# A nanobody interface with an ECF sigma-24 subunit

The target is an RNA polymerase sigma-24 subunit of the ECF subfamily from Odoribacteraceae, possibly a single domain of it. Sigma factors direct bacterial RNA polymerase to promoters. The site is largely helical, with a hydrophobic patch bordered by polar and charged side chains.

Target sequence: MIQHASIDDSTLFERITRHDAEAFGIVMRRYAGALYAFAFRIVGDTLAAEDIVQEVFINLWEKRRKLSPGPSLRNFLYLAVRNLSLNHLRMQKNHLAQTNAYLFEQKAGLWVIEEERYRLLSEAIKQLPPRTATVIGYSCDGLSQEEIARKMGITVATVKLLKSHGIQKLKKILGPLSFLLVMMK

Starting nanobody (VHH): DVQLQESGGGSVQAGGSLTLSCTASGLNLRRYLVGWYRQAPGKERELIATIFLDGATIYKDSVQGRFIITRDNTGDNTKSTVTLQMNRLKPEDTAVYYCNTLSFRTGVETWGQGTRVTVSS

Predicted structure:
């Protein structure tokens, strides 16, 4: 159990490309709730959000051999969910669903293209003070506050403070992309 | 509160077959990701098969082609059954087998109590 929490996403992704169902299971457990919350925020429908998250995971598995082991798995998953959610809204015929898709597209001018989203998250973390960026990076990798404190040689109280300040700054920098912080609690 | 119950475990000779079943009380498994895990003595619990909401399946390489996971959604919303057909069993398949659900809504897992499978050489 603790071993699964310490495995970083890039290691899990590489194992998935080699047909490792256990690594895939870890990824699903790590991300399902957060991806559902994100999809639901866009589509406003429980069943649609579940179907979207499922489709993302099935596509990850089916296309595993064609995927590069370079991109951030977290960003890839969130981007895939966003794209499927927006497509879901655009394919609906009811006025409210199409209005929501239109409103999201209207705000897309404030957002860069899909590939740039991964770059912006990475660049946002780089704008943080070094210790704060390190704490945020470890939190993104799934380490507990106690593990982070131990690796950095600081107190858990200091980790909490740095994380809180880092999240505040990231919300400012990320704006509409702040949903990427949901996994950090 | 969700409770899962596995059944169908037992002893079998190498080369034989067993069918495990997973049922839930007060829960429609139709809307849950369901997985089968196993834990051999002294080893970590491992995922061996998963069935998605739409029926898509994923298998660990060591059981691919021998194990078949299926979902029966023909009942009412309060009952659904997920089964694991295990064919050409080997002694290394000896383990306690668990079914597990993952809620996409909450990320919460629920585990059954397990059913023992023993494969004799």
């Amino acid at each position: 159990m603790i071993q699964h929490a310490s495995i970083d996403d890039s290691t899990l992704f590489e194992r998935i490309t080699r047909h490792d169902a256990e690594a895939f299971g870890i990824v699903m457990r790590r991300y399902a709730g957060a991806l559902y919350a994100f999809a639901f925020r866009i589509v406003g429908d429980t069943l649609a959000a579940e179907d979207i998250v499922q489709e993302v995971f099935i596509n990850l598995w089916e296309k595993r051999r064609k995927l590069s082991p370079g991109p951030s798995l977290r960003n890839f998953l969130y981007l895939a969910v966003r794209n499927l959610s927006l497509n879901h809204l655009r394919m609906q015929k009811n006025h409210l669903a199409q209005t929501n898709a239109y409103l999201f597209e209207q705000k897309a001018g404030l957002w860069v293209i899909e590939e740039e989203r991964y770059r912006l998250l990475s660049e946002a973390i780089k704008q943080l003070p070094p210790r704060t960026a390190t704490v945020i990076g470890y939190s993104c990798d799934g380490l507990s506050q106690e593990e982070i404190a131990r690796k950095m040689g600081i107190t858990v109280a200091t980790v909490k403070l740095l994380k809180s300040h880092g999240i505040q700054k990231l919300k400012k920098i990320l704006g509409p992309l702040s949903f990427l912080l949901v996994m950090m609690k | 509160d969700v409770q899962l119950q596995e059944s169908g475990g037992g002893s079998v000779q190498a080369g034989g077959s067993l069918t495990l079943s997973c049922t839930a009380s007060g829960l429609n498994l139709r809307r849950y990701l369901v997985g089968w895990y196993r834990q051999a003595p002294g080893k970590e619990r491992e995922l061996i098969a998963t069935i998605f909401l739409d029926g898509a399946t994923i298998y660990k390489d060591s059981v691919q082609g021998r194990f078949i996971i299926t979902r029966d959604n023909t009942g009412d919303n309060t009952k659904s059954t997920v089964t694991l057909q295990m064919n050409r069993l080997k002694p290394e398949d000896t383990a306690v087998y668990y079914c597990n659900t993952l809620s996409f809504r909450t990320g919460v897992e629920t585990w059954g109590q397990g059913t023992r499978v023993t494969v004799s050489s």

Residues are numbered sequentially along each chain, without an antibody numbering scheme. All structures and outcomes here are computed predictions, untested by experiment. Each step makes one or more replacements in the current lead, the best binder so far, and is judged against it.

At the start, binder Phe52 and Ile58 in CDR2 cover the hydrophobic patch, while Leu102 and Phe104 in CDR3 lie near target Ala32. Binder Arg31, in CDR1, and Arg105, in CDR3, form salt bridges with target Glu50, and Arg31 also pairs with target Asp51.

## CDR3 and the neighbouring CDR2 contacts

Step 1 introduces p.Phe104Val, and the predicted effect is positive. The phenylalanine touches target Ala32, Val53, Gln54 and Phe57, whereas valine rests against target Glu50 and Val53. Binder Leu33 and Asp54 also lose packing, so the gain does not come from broader contact; a compact side chain may simply fit better. This variant becomes the current lead.

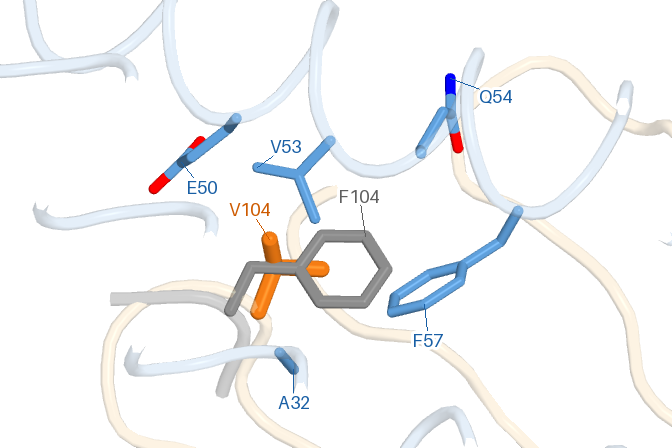
The p.Phe104Val replacement, with the old side chain in gray, the new one in orange, and target Ala32, Glu50, Val53, Gln54 and Phe57 in blue. Dashes in these pictures mark polar contacts in a single prediction; the description keeps to bonds found in a majority of the models.

With p.Phe52Ile/p.Asp54Asn/p.Gly107Thr, step 2 is predicted to bind more weakly and is set aside. Binder Phe52 spans target Phe24, Met28, Gln54, Phe57 and Ile58, but isoleucine reaches only the last of these. Binder positions 54 and 107 graze the target before and after, making the lost ring the likeliest cause.

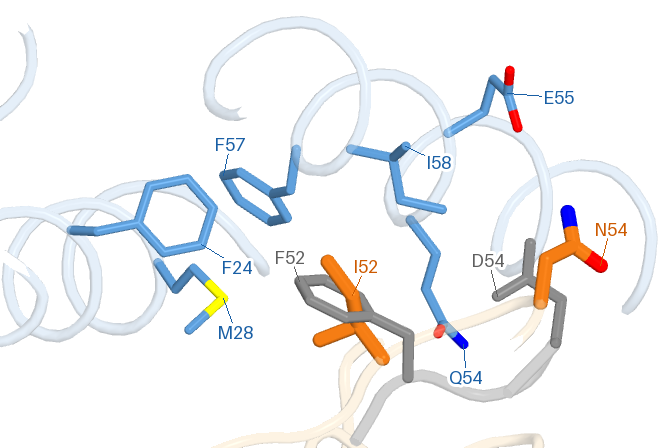
Replacements p.Phe52Ile/p.Asp54Asn beside target Phe24, Met28, Gln54, Phe57 and Ile58.

In step 3, p.Ile58Glu/p.Leu102Glu/p.Glu109Asp has a strongly negative predicted effect. The variant cannot be placed reliably on the target. In the lead, binder Ile58 lies on target Phe24 and Trp61, Leu102 on target Met28 and Arg29, and Glu109 pairs with that arginine. Putting carboxylates into the two hydrophobic positions is plausibly costly.

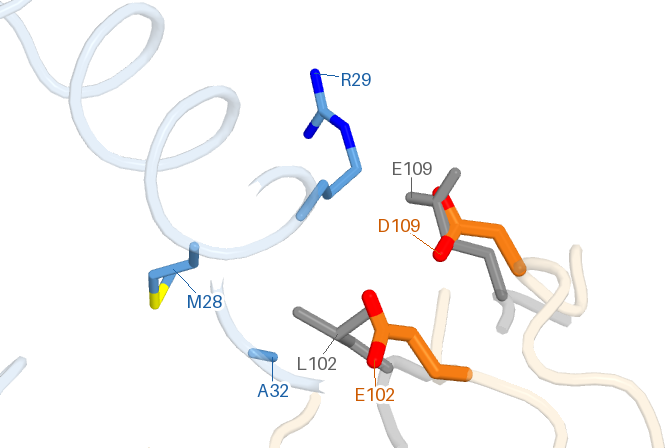
Replacements p.Leu102Glu/p.Glu109Asp, laid onto the earlier design's pose, with target Met28, Arg29 and Ala32.

Step 4, p.Val104Ala, is predicted to bind much more weakly. Valine's packing against target Glu50 and Val53 gives way to glancing contact with target Ala32, Gly33, Tyr36 and Val53. Read alongside step 1, this suggests a preferred size that a lone methyl group falls short of.

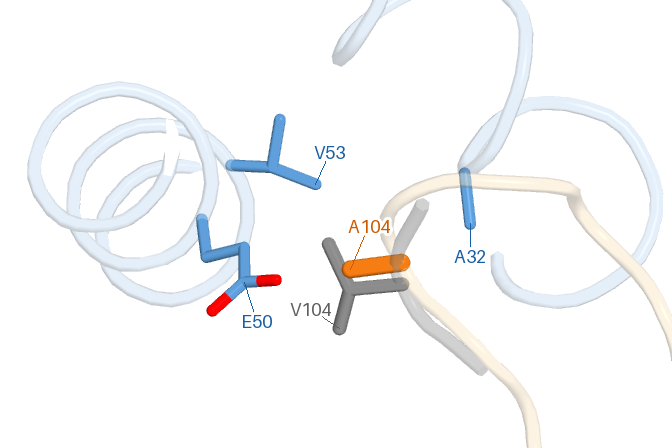
Replacement p.Val104Ala near target Ala32, Glu50 and Val53.

For p.Asp54Glu/p.Ile58Val/p.Val104Ser, in step 5, the predicted effect is negative. Binder Ser104 keeps target Val53 but loses Glu50, binder Glu54 finds no stable partner, and binder Val58 preserves the contacts of isoleucine. Binder Arg31 gains hydrogen bonds with target Leu47 and Gln54, which may soften the loss at position 104. The lead is unchanged.

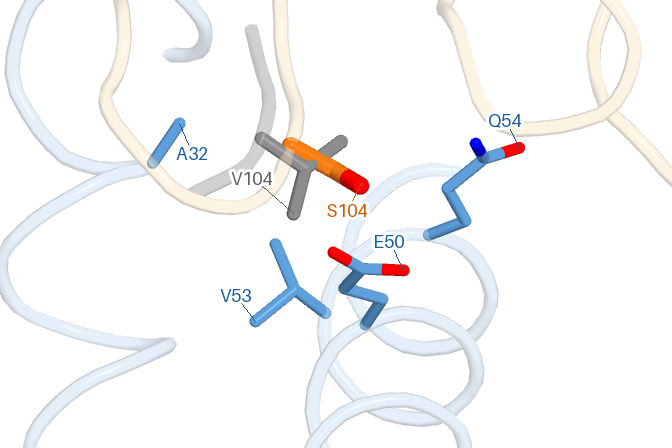
Replacement p.Val104Ser with target Ala32, Glu50, Val53 and Gln54.

## CDR2 and the hydrophobic patch

Step 6 makes the single replacement p.Phe52Leu, which is predicted to weaken binding. Of the ring's partners, leucine retains only target Ile58. Binder Leu33 picks up target Met28 and Phe57, yet does not make up the difference. Hydrophobicity alone therefore seems insufficient at binder position 52, where the breadth of the phenyl ring probably matters.

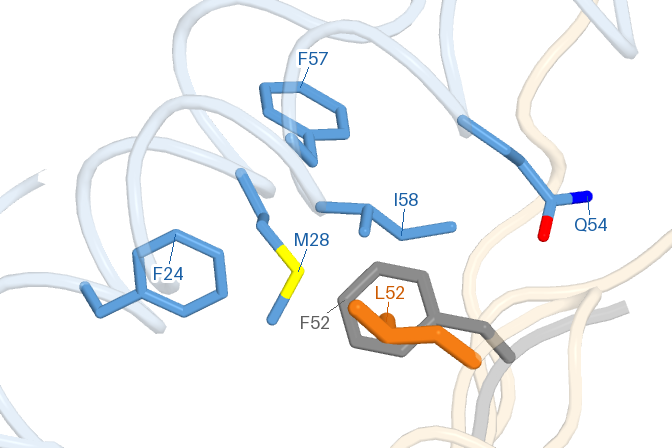
Replacement p.Phe52Leu among target Phe24, Met28, Gln54, Phe57 and Ile58.

The predicted effect of step 7, p.Ile58Asn/p.Ser103Asn/p.Gly107Trp, is strongly negative. No dependable binding mode emerges, so the new contacts are unknown. Asparagine puts a polar group where isoleucine meets target Phe24 and Trp61. In CDR3, larger residues replace two that only brush the target around Ala32 and Gly33, and might crowd that surface.

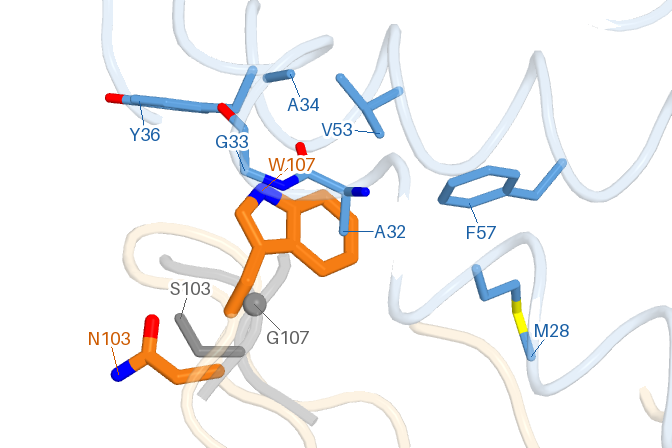
Replacements p.Ser103Asn/p.Gly107Trp, laid onto the earlier design's pose, near target Ala32, Gly33, Ala34 and Tyr36.

Step 8 combines p.Thr50Met/p.Phe52Asn/p.Ala56Leu and is predicted to bind far more weakly. Binder Met50 now reaches target Phe24 and Met28, and binder Leu56 settles on target Ile58. Binder Asn52, however, keeps only target Gln54, and a framework hydrogen bond to target Glu22 disappears. The added packing apparently cannot stand in for the phenylalanine.

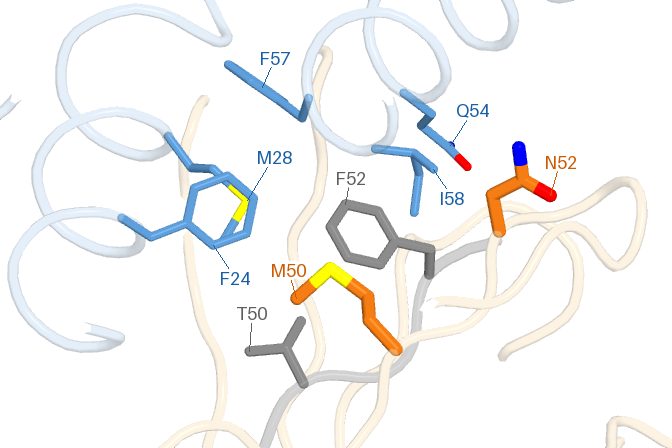
Replacements p.Thr50Met/p.Phe52Asn facing target Phe24, Met28, Gln54, Phe57 and Ile58.

A large negative effect is predicted for p.Phe52Ala/p.Ile58Pro/p.Arg105Ile in step 9. The modelled placement is too uncertain to interpret. The variant removes both main CDR2 contacts with the hydrophobic patch, as well as the arginine lying along target Tyr36, Thr46 and Glu50, so the loss cannot be assigned to any one replacement.

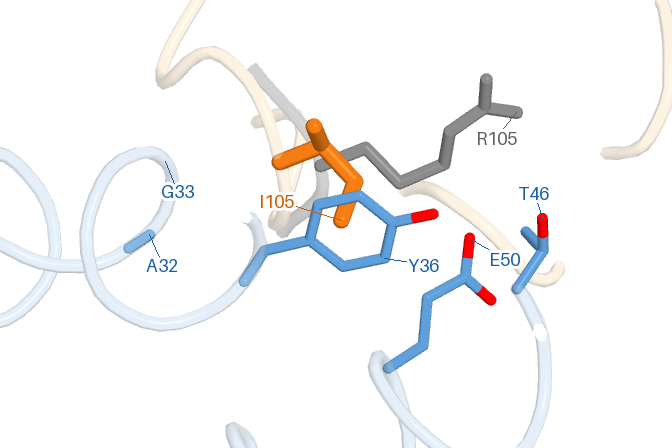
Replacement p.Arg105Ile, laid onto the earlier design's pose, with target Tyr36, Thr46 and Glu50.

Step 10, p.Ile58Leu/p.Tyr59Gly/p.Val104Ala, is predicted to bind much more weakly. It too lacks a trustworthy pose. Alanine at binder position 104 is already costly alone, so little can be inferred about Leu58 or about removing Tyr59, which only skims target Trp61. The step 1 design remains the current lead.

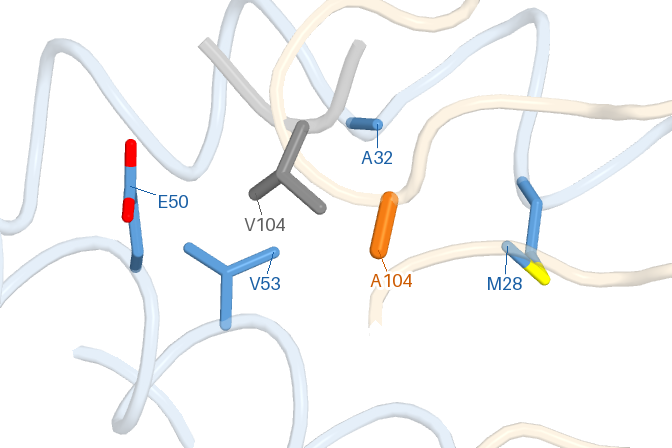
Replacement p.Val104Ala with target Met28, Ala32, Glu50 and Val53.

## The borders of the patch

In step 11, p.Leu33Ile/p.Leu53Thr/p.Asp54Tyr is predicted to bind more tightly. Binder Ile33, in CDR1, packs against target Gln54, where leucine only grazes target Met28. Binder Thr53 keeps the backbone hydrogen bond to that glutamine and adds packing and a further hydrogen bond. Binder Tyr54 replaces a loosely engaged aspartate, lying against target Asp51 and hydrogen bonding to it. Hydroxyl groups seem to suit this polar border, although the individual contributions are unresolved. All three replacements are carried forward.

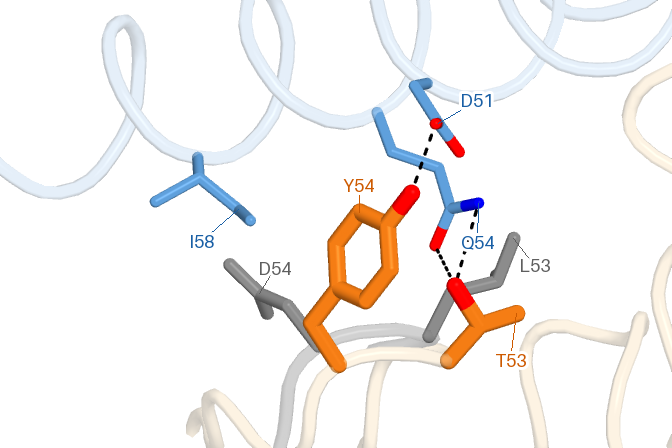
Replacements p.Leu53Thr/p.Asp54Tyr beside target Asp51, Gln54 and Ile58.

The predicted effect is positive for step 12, p.Tyr32Ile/p.Ile58Val/p.Leu102Phe. Binder Val58 adds target Ala21 to Phe24 and Trp61, while binder Phe102 adds target Ala32 to Met28 and Arg29. Binder position 32 has no lasting contact in either form. The wider hydrophobic coverage may outweigh the loss of the salt bridge from binder Glu109 to target Arg29. The variant takes over as the current lead.

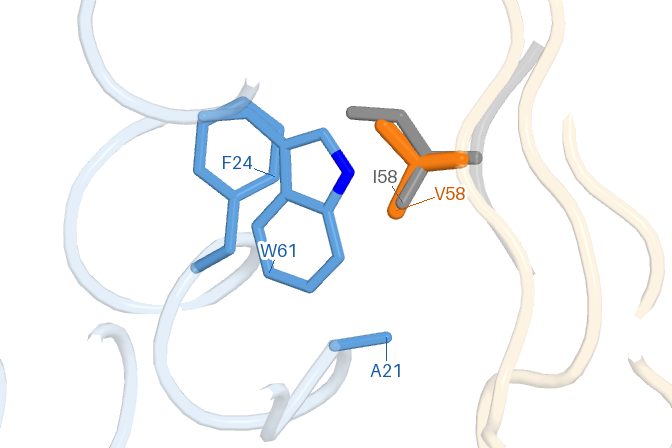
Replacement p.Ile58Val with target Ala21, Phe24 and Trp61.

Step 13 introduces p.Val104Pro, and much weaker binding is predicted. Valine sits firmly against target Ala32, Glu50 and Val53, whereas proline makes only light contact with the area. Despite its similar size, proline ties its side chain back to the backbone, which may both shorten its reach and distort CDR3.

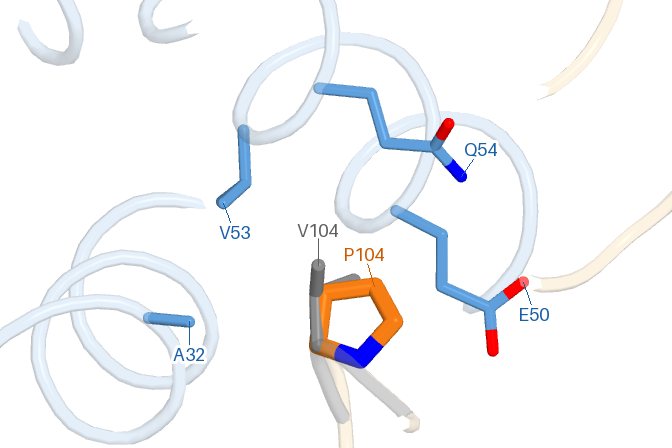
Replacement p.Val104Pro near target Ala32, Glu50, Val53 and Gln54.

With p.Ala56Trp/p.Val58Leu/p.Glu109Asp, step 14 is predicted to bind more tightly. Binder Ala56 touches only target Ile58, but tryptophan also covers target Phe24, Trp61 and Glu62, and hydrogen bonds to the glutamate. An indole is well suited to such a boundary between hydrophobic and acidic surface. Binder Leu58 keeps valine's partners, Asp109 restores the salt bridge to target Arg29, and Asn100 gains a hydrogen bond to the same arginine. Binder Phe52 loses target Phe57. The benefit belongs to the set as a whole, which enters the current lead.

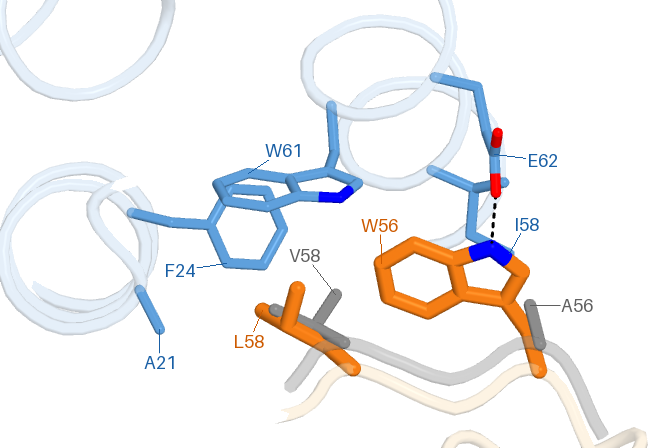
Replacements p.Ala56Trp/p.Val58Leu against target Ala21, Phe24, Ile58, Trp61 and Glu62.

Step 15, p.Ile33Leu/p.Tyr54Leu/p.Leu58Pro, has a strongly negative predicted effect. Binder position 33 keeps target Met28 and Gln54, but binder Leu54 packs against target Asp51 without the hydrogen bond. Binder Pro58 gives up target Ala21 and Phe24 and scarcely reaches Trp61. These two losses are the more plausible explanation.

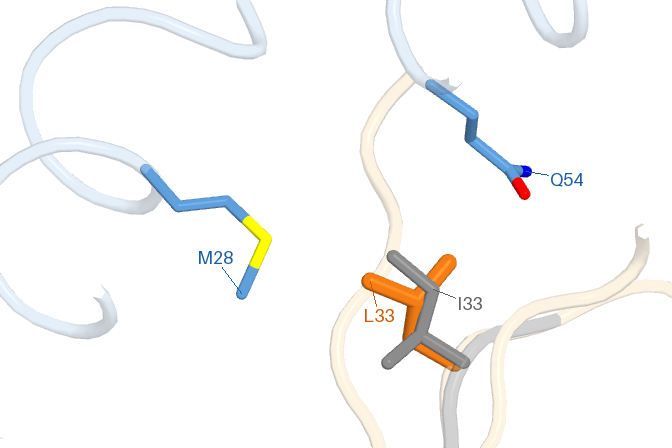
Replacement p.Ile33Leu with target Met28 and Gln54.

## The acidic edge and adjoining surface

For step 16, p.Arg31Tyr/p.Phe102Met/p.Arg105Ser, the predicted effect is negative. Both binder arginines lose their salt bridges to the acidic edge. Binder Tyr31 instead hydrogen bonds to target Thr46 and packs there and on Glu50, Ser105 keeps only target Tyr36, and Met102 loses target Ala32. A new salt bridge from binder Arg30 to target Asp51 may partly compensate, but the lead stands.

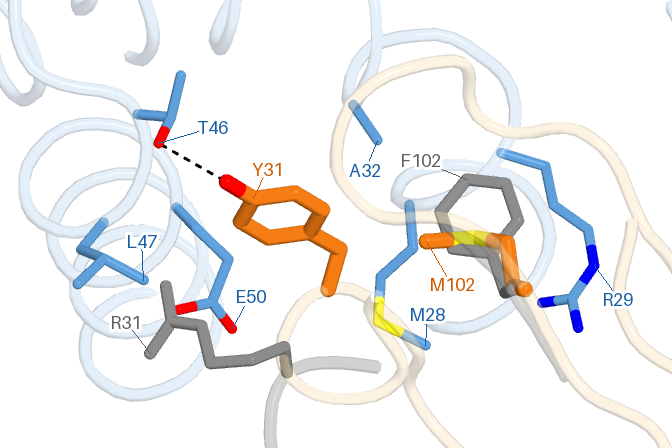
Replacements p.Arg31Tyr/p.Phe102Met, with the old binder laid onto the new pose, near target Met28, Arg29, Ala32, Thr46 and Glu50.

Step 17 makes p.Phe52Tyr/p.Tyr54Val/p.Arg105Ile and is predicted to bind far more weakly. Binder Tyr52 holds target Met28 and Gln54 but loses Phe24 and Ile58, perhaps because its hydroxyl is poorly accommodated in the patch. Binder Val54 no longer engages target Asp51, and Ile105 keeps target Tyr36 but cannot pair with Glu50. Any of these could contribute.

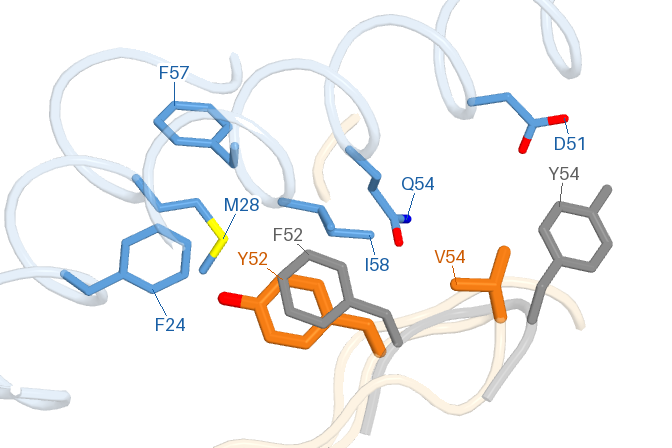
Replacements p.Phe52Tyr/p.Tyr54Val with target Phe24, Met28, Asp51, Gln54 and Ile58.

In step 18, p.Arg31His/p.Leu58Trp/p.Val104Trp has a large negative predicted effect. Binder His31 trades salt bridges for packing on target Leu47 and Glu50 and a hydrogen bond to Asp51, while binder Trp58 loses target Phe24. Binder Trp104 spreads onto target Met28, Gln54 and Phe57, but binder Ile33, Tyr37 and Phe52 each lose a contact. The added bulk may displace neighbours, in keeping with step 1.

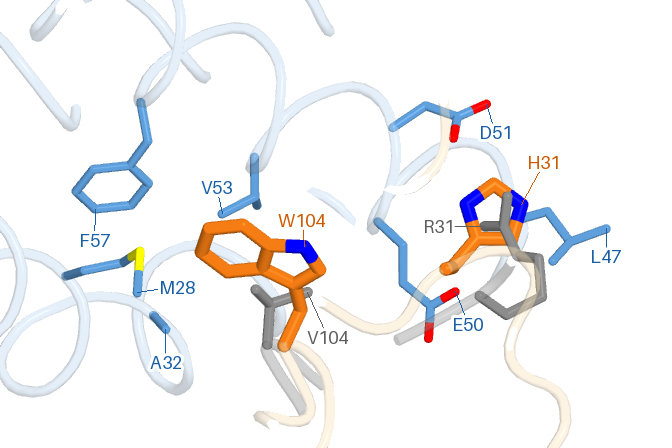
Replacements p.Arg31His/p.Val104Trp among target Met28, Ala32, Glu50, Asp51, Val53 and Phe57.

## The assembled interface

The best design is that of step 14, which accumulates the replacements of steps 1, 11, 12 and 14. It is predicted to bind much more tightly than the starting nanobody, and its interface is modelled with confidence.

Final sequence: DVQLQESGGGSVQAGGSLTLSCTASGLNLRRIIVGWYRQAPGKERELIATIFTYGWTLYKDSVQGRFIITRDNTGDNTKSTVTLQMNRLKPEDTAVYYCNTFSVRTGVDTWGQGTRVTVSS

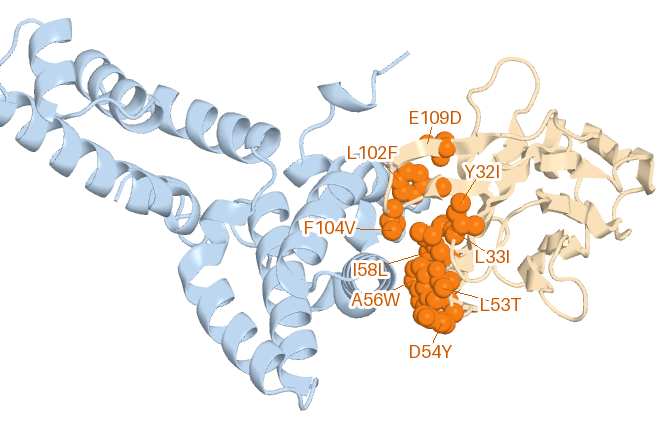
The final complex, with the target in pale blue, the binder in pale orange, and side chains that differ from the start as orange spheres.

The predictions favor a hydrophobic centre with well-matched polar borders. Single replacements give the clearest evidence, supporting phenylalanine at binder position 52, over target Phe24, Met28, Gln54 and Ile58, and a compact, branched valine at 104, against target Ala32, Glu50 and Val53.

The other preferences are inferred from combined replacements. Binder position 58 suits a medium aliphatic side chain against target Ala21, Phe24 and Trp61, with tryptophan at 56 extending towards target Glu62 and phenylalanine at 102 covering target Met28, Arg29 and Ala32. At the borders, the predictions favor binder Ile33 and Thr53 against target Gln54, Tyr54 against target Asp51, arginines at 31 and 105 facing the acidic edge, and Asp109, Asn100 and framework Tyr37 around target Arg29.

The predictions argue against leucine at binder position 52 and alanine, proline or a large aromatic residue at 104. With less certainty, they also disfavor other departures from Phe52, polar residues, proline or tryptophan at 58, and removal of the two arginines. On this target, a side chain that touches more surface is not necessarily a better fit.